Interviewer: A lone tryptophan sits among the helical residues of this site on YwqK, an antitoxin from Bacillales. The target sequence is: MLGSNYQKSILTIDEVFLTGIEFTDDVCFSGESGQEVYDKPIEEGGKPITGLVYERYRNGNLAYYSYYKNGIAEGDYVNFFENGKVESFREMCRGVLFGQSLSWFDNGILKSMASYKYGFKIIYREWNIGGELVNEMLEPNDFEKSMIEKYDKWNMQTEN

The starting minibinder, 91 residues long, is: MRIVKLVVKFGVGHVRLGLSREGLSLNVAKLDPFPRFPLEFVKENKDDFVKFLEIRKKEILENLPGELSEENKEKIRETFEDVKEEIKKLQ

Predicted complex (target, then binder):
């Protein structure tokens, strides 16, 4: 298995159930934009969730879990295949992809490895099911490159 | 500014698109989520974001057809157009 250093923090289903909030009945996408995760609709006095949120397939297996801070993705976002194996691991910061992004075939073989900044892909590698490298991108595509450069400039001008 | 929002959920999947004072966001479960862009950044790059939204609309409609009803597909199309029009109006 390639990428053992990249899988160190993926939670088990038992760990998720122990600490997570299931996305059911009252839990919803809400807020002024309708894009944040709330414990019930904001119109009904709901509040944004801070913590781990998850959902299950009909067969009971995890579909995903994601960390939220005040209703916005912050931390690990992990998707699973219906068979229970990990499909993807992504790092989120303030609702954007920022950091590592990994994906696997449903047999557990590494499919892709990427790095993101501001939600844009910086570096990308992809392997076929035989484990052979079939695609490598050492810089963003034209659109993403342009947007990263604009965002970097905008970010420097506005100073955090 | 007019707030535009859409949430379409189908099983464990969803499409979420919004434009508000907090910015532009589009989230699609099981696909790479695209970021939540600050509104001022969107305002300074209107044409880029109109183009981005058209590309993402096509990807969504082509890659999730089996789980989306025609009613939901039309809602998605309408909301993408509403968001693009509101972006063009940003000052």
């Amino acid at each position: 298995m390639l990428g053992s250093n990249y899988q160190k923090s993926i939670l088990t289903i038992d760990e998720v159930f122990l600490t997570g909030i299931e996305f059911t009945d009252d839990v919803c996408f809400s807020g002024e934009s309708g894009q944040e995760v709330y414990d019930k609709p904001i119109e009904e006095g709901g509040k944004p969730i801070t913590g781990l949120v998850y959902e299950r397939y009909r067969n009971g297996n995890l579909a995903y879990y994601s960390y939220y801070k005040n209703g916005i993705a912050e931390g690990d976002y992990v998707n699973f295949f219906e068979n229970g194996k990990v499909e993807s691991f992504r790092e989120m910061c303030r609702g954007v992809l920022f950091g590592q992004s990994l994906s696997w075939f449903d047999n557990g073989i590494l499919k892709s490895m990427a790095s993101y900044k501001y939600g844009f892909k910086i570096i990308y590698r992809e392997w076929n099911i035989g484990g052979e490298l079939v695609n490598e991108m050492l810089e963003p595509n034209d659109f993403e490159k342009s947007m990263i450069e604009k965002y970097d400039k905008w970010n420097m001008q506005t100073e955090n | 500014m007019r707030i535009v929002k859409l949430v379409v959920k189908f099983g464990v999947g969803h499409v979420r698109l919004g434009l508000s004072r907090e910015g532009l966001s589009l989230n699609v479960a099981k696909l790479d989520p695209f970021p939540r862009f600050p509104l001022e950044f969107v305002k300074e790059n209107k044409d880029d974001f109109v183009k981005f939204l058209e590309i993402r609309k096509k990807e969504i409609l082509e890659n999730l057809p089996g789980e989306l009803s025609e009613e939901n597909k039309e809602k998605i199309r309408e909301t993408f157009e509403d968001v693009k029009e509101e972006i063009k109006k940003l000052q």

What surrounds that tryptophan?

Designer: The target's Trp154 shares a helical surface with Phe143, Met147 and Tyr151. Elsewhere the site offers strands and loops, with hydrophobic residues such as Phe29, Leu97 and Phe120 among polar ones. All structures and binding effects here are computed predictions, not experimental findings.

Interviewer: Each design mutates the best binder so far, the incumbent. What about G18K with N45L?

Designer: Gly18, in the binder's second strand, grazes the target's Ser33 and Gln35, and loop residue Asn45 grazes its Lys150. Predicted affinity falls. Lys18 hydrogen-bonds to the Ser33 backbone and Leu45 rests on Lys150, but the binder's Phe41 loses the target's Met147. The additions may not repay that lost hydrophobic contact.

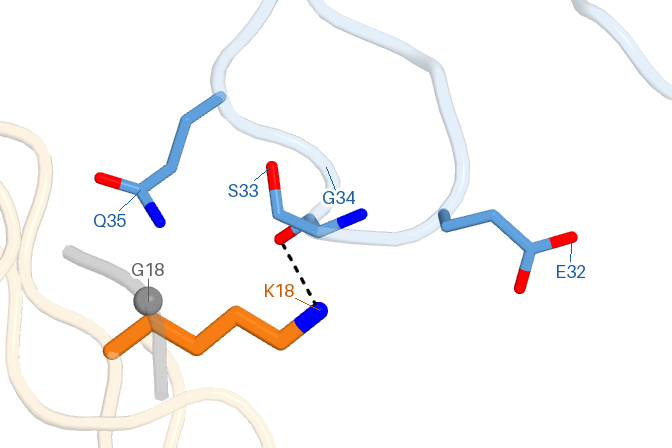
G18K beside the target's Ser33 and Gln35, with the old side chain gray, the new one orange and target residues blue. In every panel, a dashed line is a polar contact in that particular model; the text goes by what most predictions agree on, which may be fewer bonds.

Interviewer: And V12W with R16I?

Designer: Val12, in a loop, lies against the target's Glu55, Tyr57 and Ala63. Arg16, in the second strand, meets the target's Phe29 and bonds to its Gln35 backbone. This design scores below the incumbent. Trp12 reaches only the partners valine had, while Ile16 packs without hydrogen bonding, and the binder's Leu17 loses its backbone bond to Gln35. Weaker pairing there might contribute.

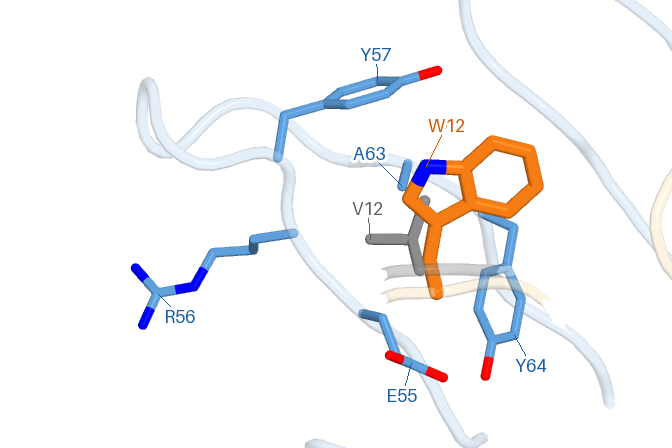
V12W near the target's Glu55, Tyr57 and Ala63.

Interviewer: What happens with V12N and F37Y?

Designer: Val12 has that same seat, and Phe37, in the fourth strand, touches the target's Phe120 and Tyr151. Predicted affinity is essentially unchanged. Tyr37 keeps both partners and adds a hydrogen bond to the target's Tyr118 backbone, whereas Asn12 only brushes the target's Tyr57. A gain and a loss may cancel.

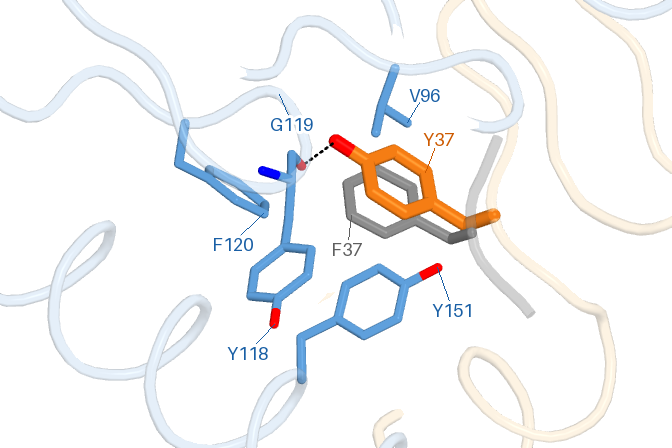
F37Y with the target's Tyr118, Phe120 and Tyr151.

Interviewer: How about G18R with E44D?

Designer: Gly18 sits lightly by the target's Ser33 and Gln35, and Glu44, in the first helix, hardly reaches its Trp154. The predicted effect is negative. Arg18 bonds to the Ser33 backbone, but the binder's first strand loses packing at Lys5, Val7 and Lys9. Both long, positive replacements for Gly18 appear in weaker designs, suggesting limited room, though neither comes alone.

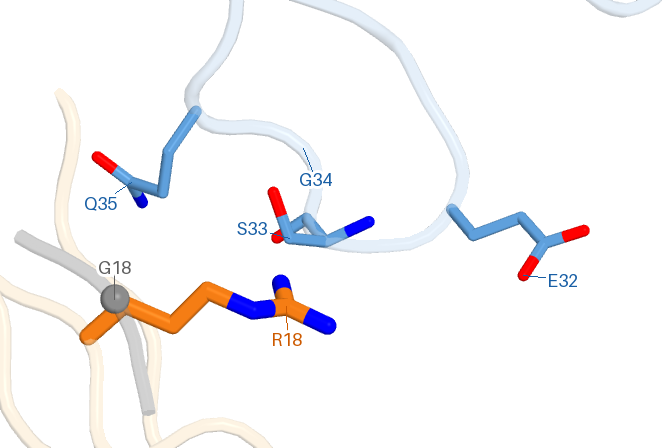
G18R beside the target's Ser33 and Gln35.

Interviewer: What do L6F and F52Y do?

Designer: Leu6, in the first strand, skims the target's Gln35, and Phe52, in the second helix, rests on its Phe143. The design scores level with the incumbent. Phe6 remains peripheral, while Tyr52 keeps Phe143 and adds the target's Phe120. Exchanging one aromatic ring for a similar one seems tolerated.

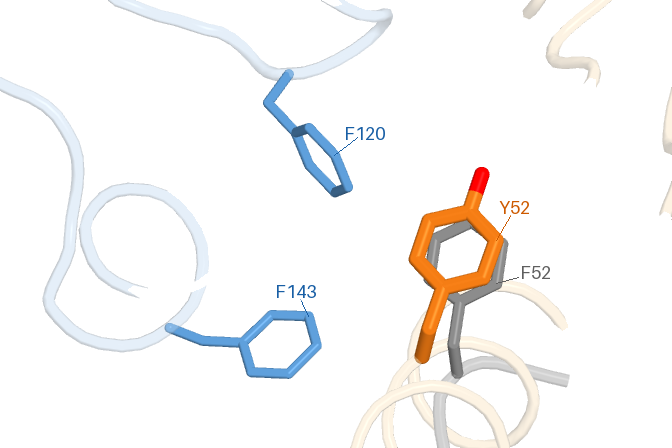
F52Y with the target's Phe120 and Phe143.

Interviewer: And V7E with P35F?

Designer: Val7, in the first strand, contacts the target's Phe29. Pro35, in the fourth, lies on its Val96, Tyr118 and Gly119. The pair is predicted to boost binding greatly, and this becomes the incumbent. Phe35 covers the target's Gly119 and Phe120, and the binder's neighbouring Phe34 now settles on the target's Tyr77, Met92 and Leu97. Glu7 scarcely reaches Phe29, and the binder's Lys9 loses its salt bridge to the target's Glu55. Replacing a rigid proline plausibly lets the strand bury two rings, although the mutations aren't separated.

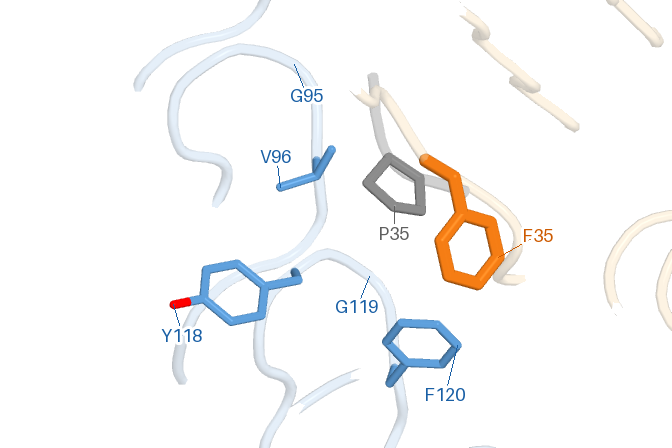
P35F among the target's Val96, Tyr118, Gly119 and Phe120.

Interviewer: On that background, what about V12A with E22A?

Designer: Val12 still meets the target's Glu55, Tyr57 and Ala63. Loop residue Glu22 sits near the target's Glu32 and Glu36, which share its negative charge. The mutations are expected to reduce affinity. Ala22 removes that repulsion and touches the target's Ser33, but Ala12 gives up nearly all its packing. That loss could matter, yet Asn12 lost as much in a neutral design, so the cause is uncertain.

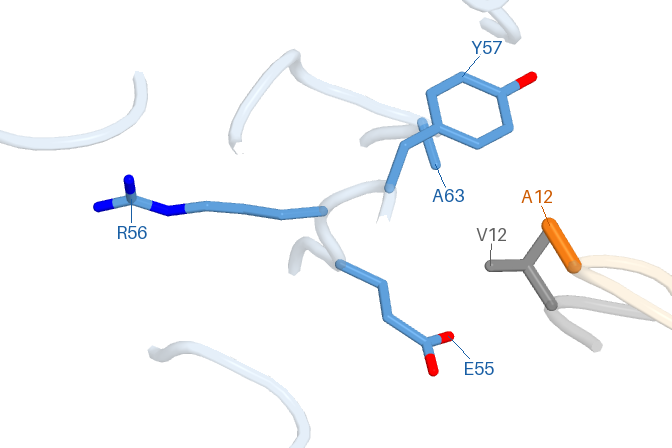
V12A near the target's Glu55, Tyr57 and Ala63.

Interviewer: What of F37W with F52V?

Designer: Phe37 touches the target's Phe120 and Tyr151, and Phe52 now spans its Phe120, Phe143 and Met147. Predicted affinity falls sharply. Trp37 keeps its partners and bonds to the target's Tyr118 backbone, but Val52 misses Met147. The binder's Phe34 and Phe35 also lose the target's Tyr77 and Phe120, respectively. Tyrosine was tolerated at both mutated positions, so a bulkier ring at 37, a missing ring at 52, or both may unsettle this cluster.

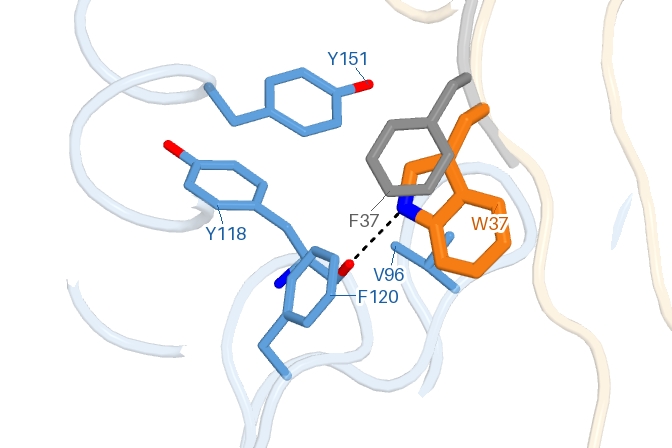
F37W with the target's Tyr118, Phe120 and Tyr151.

Interviewer: And S25T with I55M?

Designer: Ser25, in the third strand, hydrogen-bonds to the target's Gln35, and Ile55, in the second helix, leans on its Phe143. The predicted effect is neutral. Met55 keeps Phe143. Thr25 stays against Gln35 without the bond, but the binder's Arg16 forms one instead, perhaps compensating.

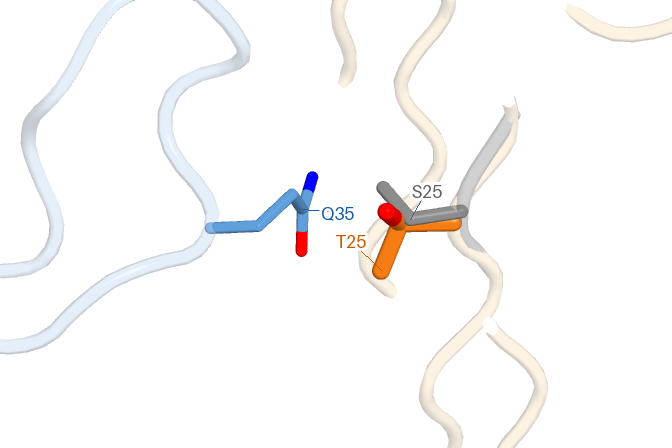
S25T beside the target's Gln35.

Interviewer: How does E22G with F35L fare?

Designer: Glu22 faces the target's acidic Glu32 and Glu36, while Phe35 covers its Gly119 and Phe120. This combination is predicted to diminish binding. Gly22 makes little contact, Leu35 keeps only Gly119, and the binder's Phe52 loses the target's Met147. Leucine is hydrophobic but may lack the reach of a ring. A more flexible loop at glycine could also cost something.

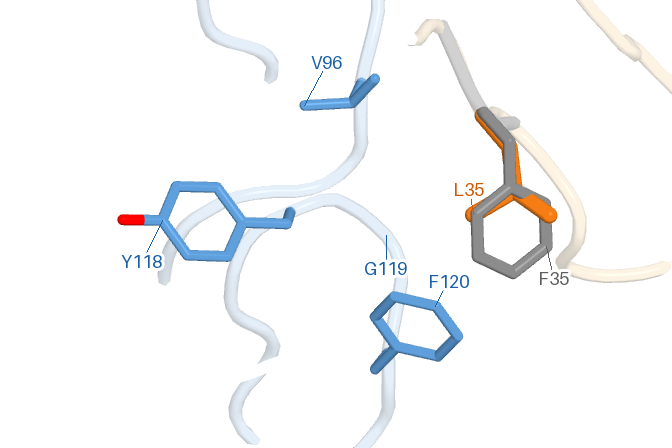
F35L with the target's Gly119 and Phe120.

Interviewer: What about A29P with P33M?

Designer: Ala29, in a loop, just brushes the target's Tyr77. Pro33, in the fourth strand, has no stable partner in the incumbent. Predicted affinity rises, and both mutations are carried forward. The Pro29 backbone accepts a hydrogen bond from the target's Arg90, while Met33 finds no lasting contact. The binder's Asp32 loses its bond to the target's Tyr116, and its Arg16 gains one to the target's Gln35. Moving the proline may shape the loop more favorably, but neither mutation can take sole credit.

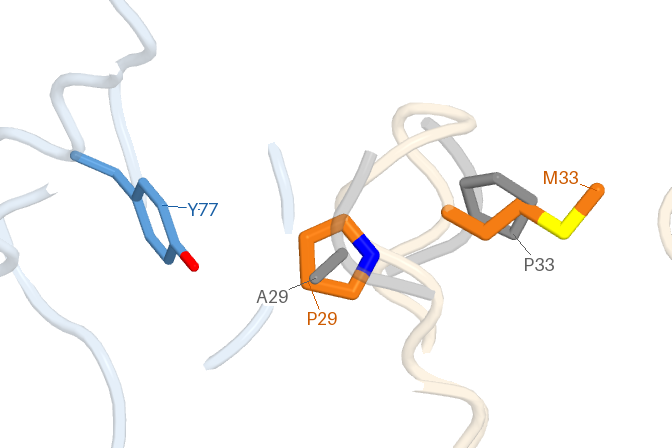
A29P and P33M near the target's Tyr77.

Interviewer: And V12P with D32G?

Designer: Val12 sits on the target's Glu55, Tyr57 and Ala63, and loop residue Asp32 forms a salt bridge with its Arg90. The design scores about the same as the incumbent. Pro12 keeps valine's partners and adds the target's Tyr64, while Gly32 gives up the bridge. Either the extra packing compensates or the bridge is worth little.

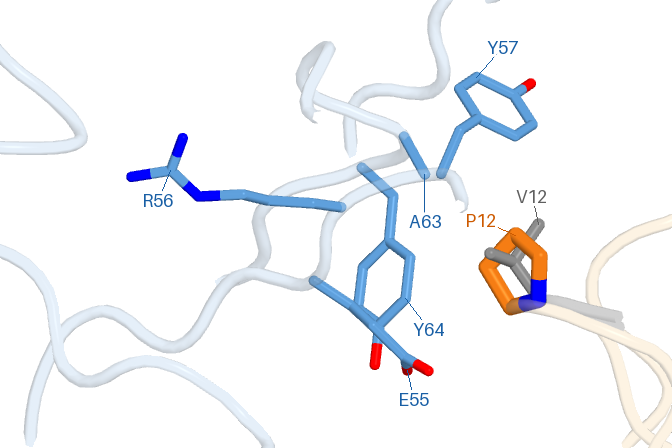
V12P with the target's Glu55, Tyr57, Ala63 and Tyr64.

Interviewer: What comes of F35Q with F41A?

Designer: Phe35 lies over the target's Gly119 and Phe120, and Phe41, in the first helix, meets its Lys150, Tyr151 and Trp154. The predicted effect is negative. Gln35 of the binder bonds to the Gly119 backbone but misses Phe120. Ala41 retains only Trp154, and the binder's Pro38 loses Tyr151 and Trp154. New hydrogen bonds apparently cannot replace the surface those rings buried.

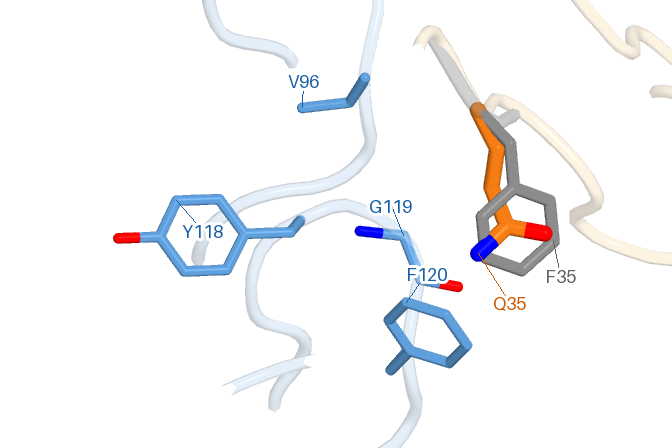
F35Q with the target's Gly119 and Phe120.

Interviewer: How about E7N with D32G?

Designer: Glu7 hardly meets the target's Phe29, and Asp32 pairs with its Arg90. Predicted affinity holds steady. Asn7 is equally marginal, and Gly32 only skims the target's Arg90, Leu97 and Tyr116. With no new packing to compensate, this suggests the salt bridge contributes little.

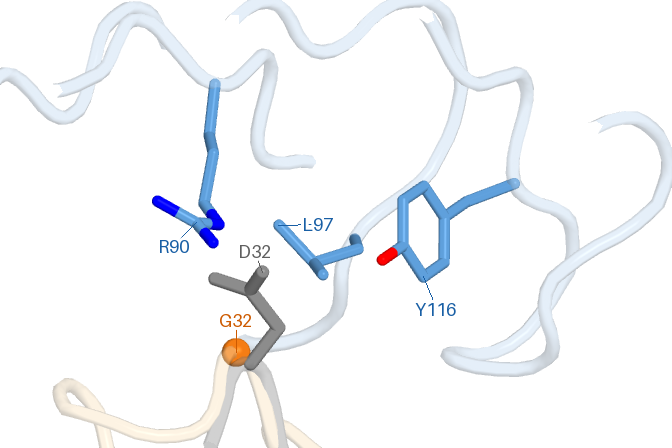
D32G near the target's Arg90, Leu97 and Tyr116.

Interviewer: And E22H with K51F?

Designer: Glu22 is close to the target's Glu32 and Glu36, and Lys51, in the second helix, lies along its Phe143. The pair is expected to leave affinity much as it is. His22 hydrogen-bonds to Glu32, and Phe51 keeps Phe143. Both look chemically attractive, and the contacts don't explain the lack of gain.

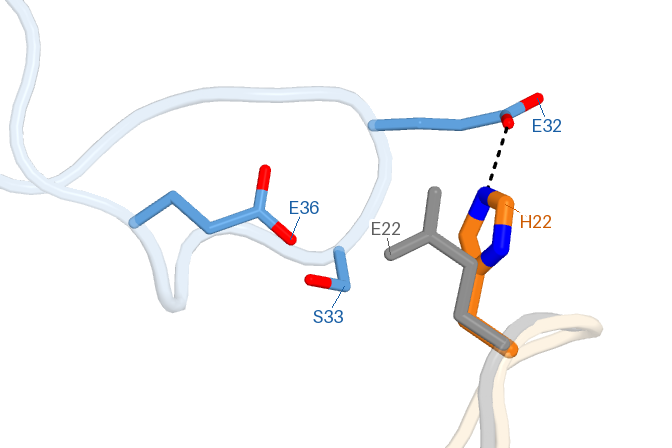
E22H near the target's Glu32, Ser33 and Glu36.

Interviewer: What about R16L with R36Y?

Designer: Arg16 touches the target's Phe29 and hydrogen-bonds to its Gln35. Arg36, in the fourth strand, pairs with the target's Glu36 and rests on its Ile72. There is no appreciable change in predicted affinity. Leu16 packs against Phe29 and Gln35, while Tyr36 makes only glancing contacts. The binder's Lys5 and Ser25 gain hydrogen bonds, so this polar network seems able to rearrange. That also makes Arg16's lost bond a doubtful explanation for the earlier R16I result.

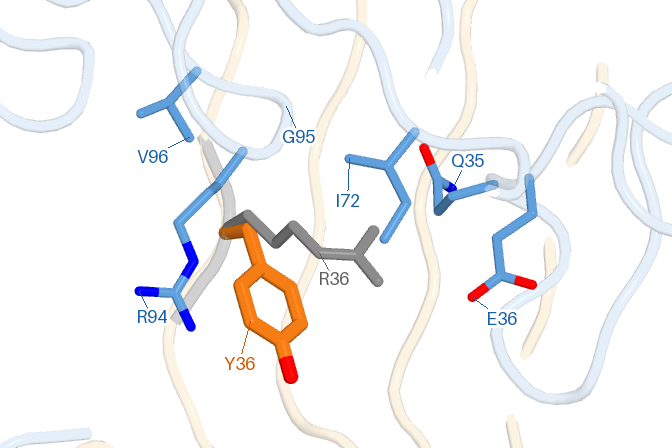
R36Y near the target's Glu36, Ile72 and Val96.

Interviewer: And D32Y with R56E?

Designer: Asp32 bridges to the target's Arg90, and Arg56, in the second helix, to its Glu144. The design scores on a par with the incumbent. Tyr32 packs against Arg90 and the target's Leu97, while Glu56 has no stable partner. Both bridges disappear, perhaps cheaply because water competes for such charges.

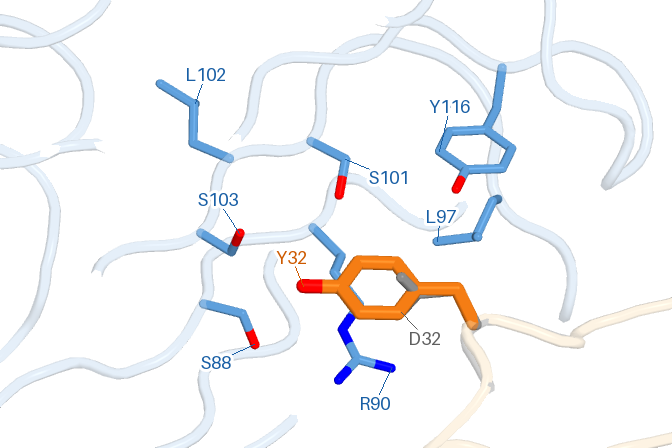
D32Y with the target's Arg90, Leu97 and Tyr116.

Interviewer: Which design stands best overall?

Designer: The one carrying V7E, A29P, P33M and P35F. Its predicted affinity is far above the start's, and its modelled interface is confident. Its sequence is: MRIVKLEVKFGVGHVRLGLSREGLSLNVPKLDMFFRFPLEFVKENKDDFVKFLEIRKKEILENLPGELSEENKEKIRETFEDVKEEIKKLQ

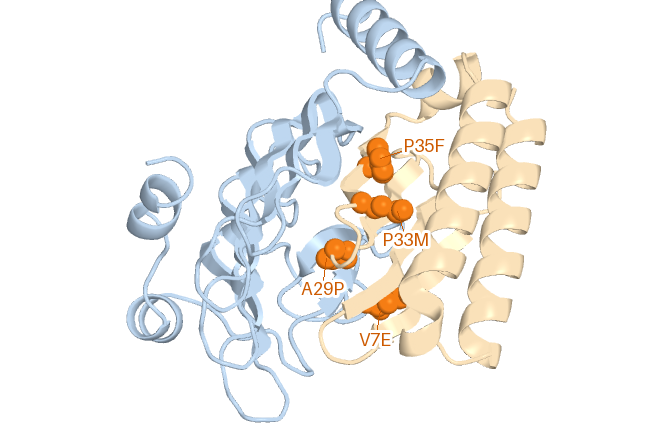
The final complex, with the target pale blue, the binder pale orange and side chains that differ from the start as orange spheres.

Interviewer: What does this target want from a binder?

Designer: The predictions favor a run of aromatic side chains. The binder's Phe34 covers the target's Tyr77, Met92 and Leu97, and its Phe35 reaches the target's Gly119 and Phe120. Binder positions 37 and 52 suit phenylalanine or tyrosine, against the target's Phe120 and its Tyr151 or Phe143, respectively. The binder's Pro38 and Phe41 cover the target's Tyr151 and Trp154. Proline at 29 with methionine at 33 is favored, and valine or proline fits at 12.

The salt bridges from binder positions 32, 36 and 56 look replaceable, and removing the negative charge at 22 brings no predicted gain. The predictions discourage long positive side chains at 18, leucine or glutamine at 35, alanine at 41, and tryptophan at 37 combined with valine at 52. Because the mutations come in pairs, each of these preferences is an inference, but they consistently favor keeping the aromatic packing over adding hydrogen bonds at its expense.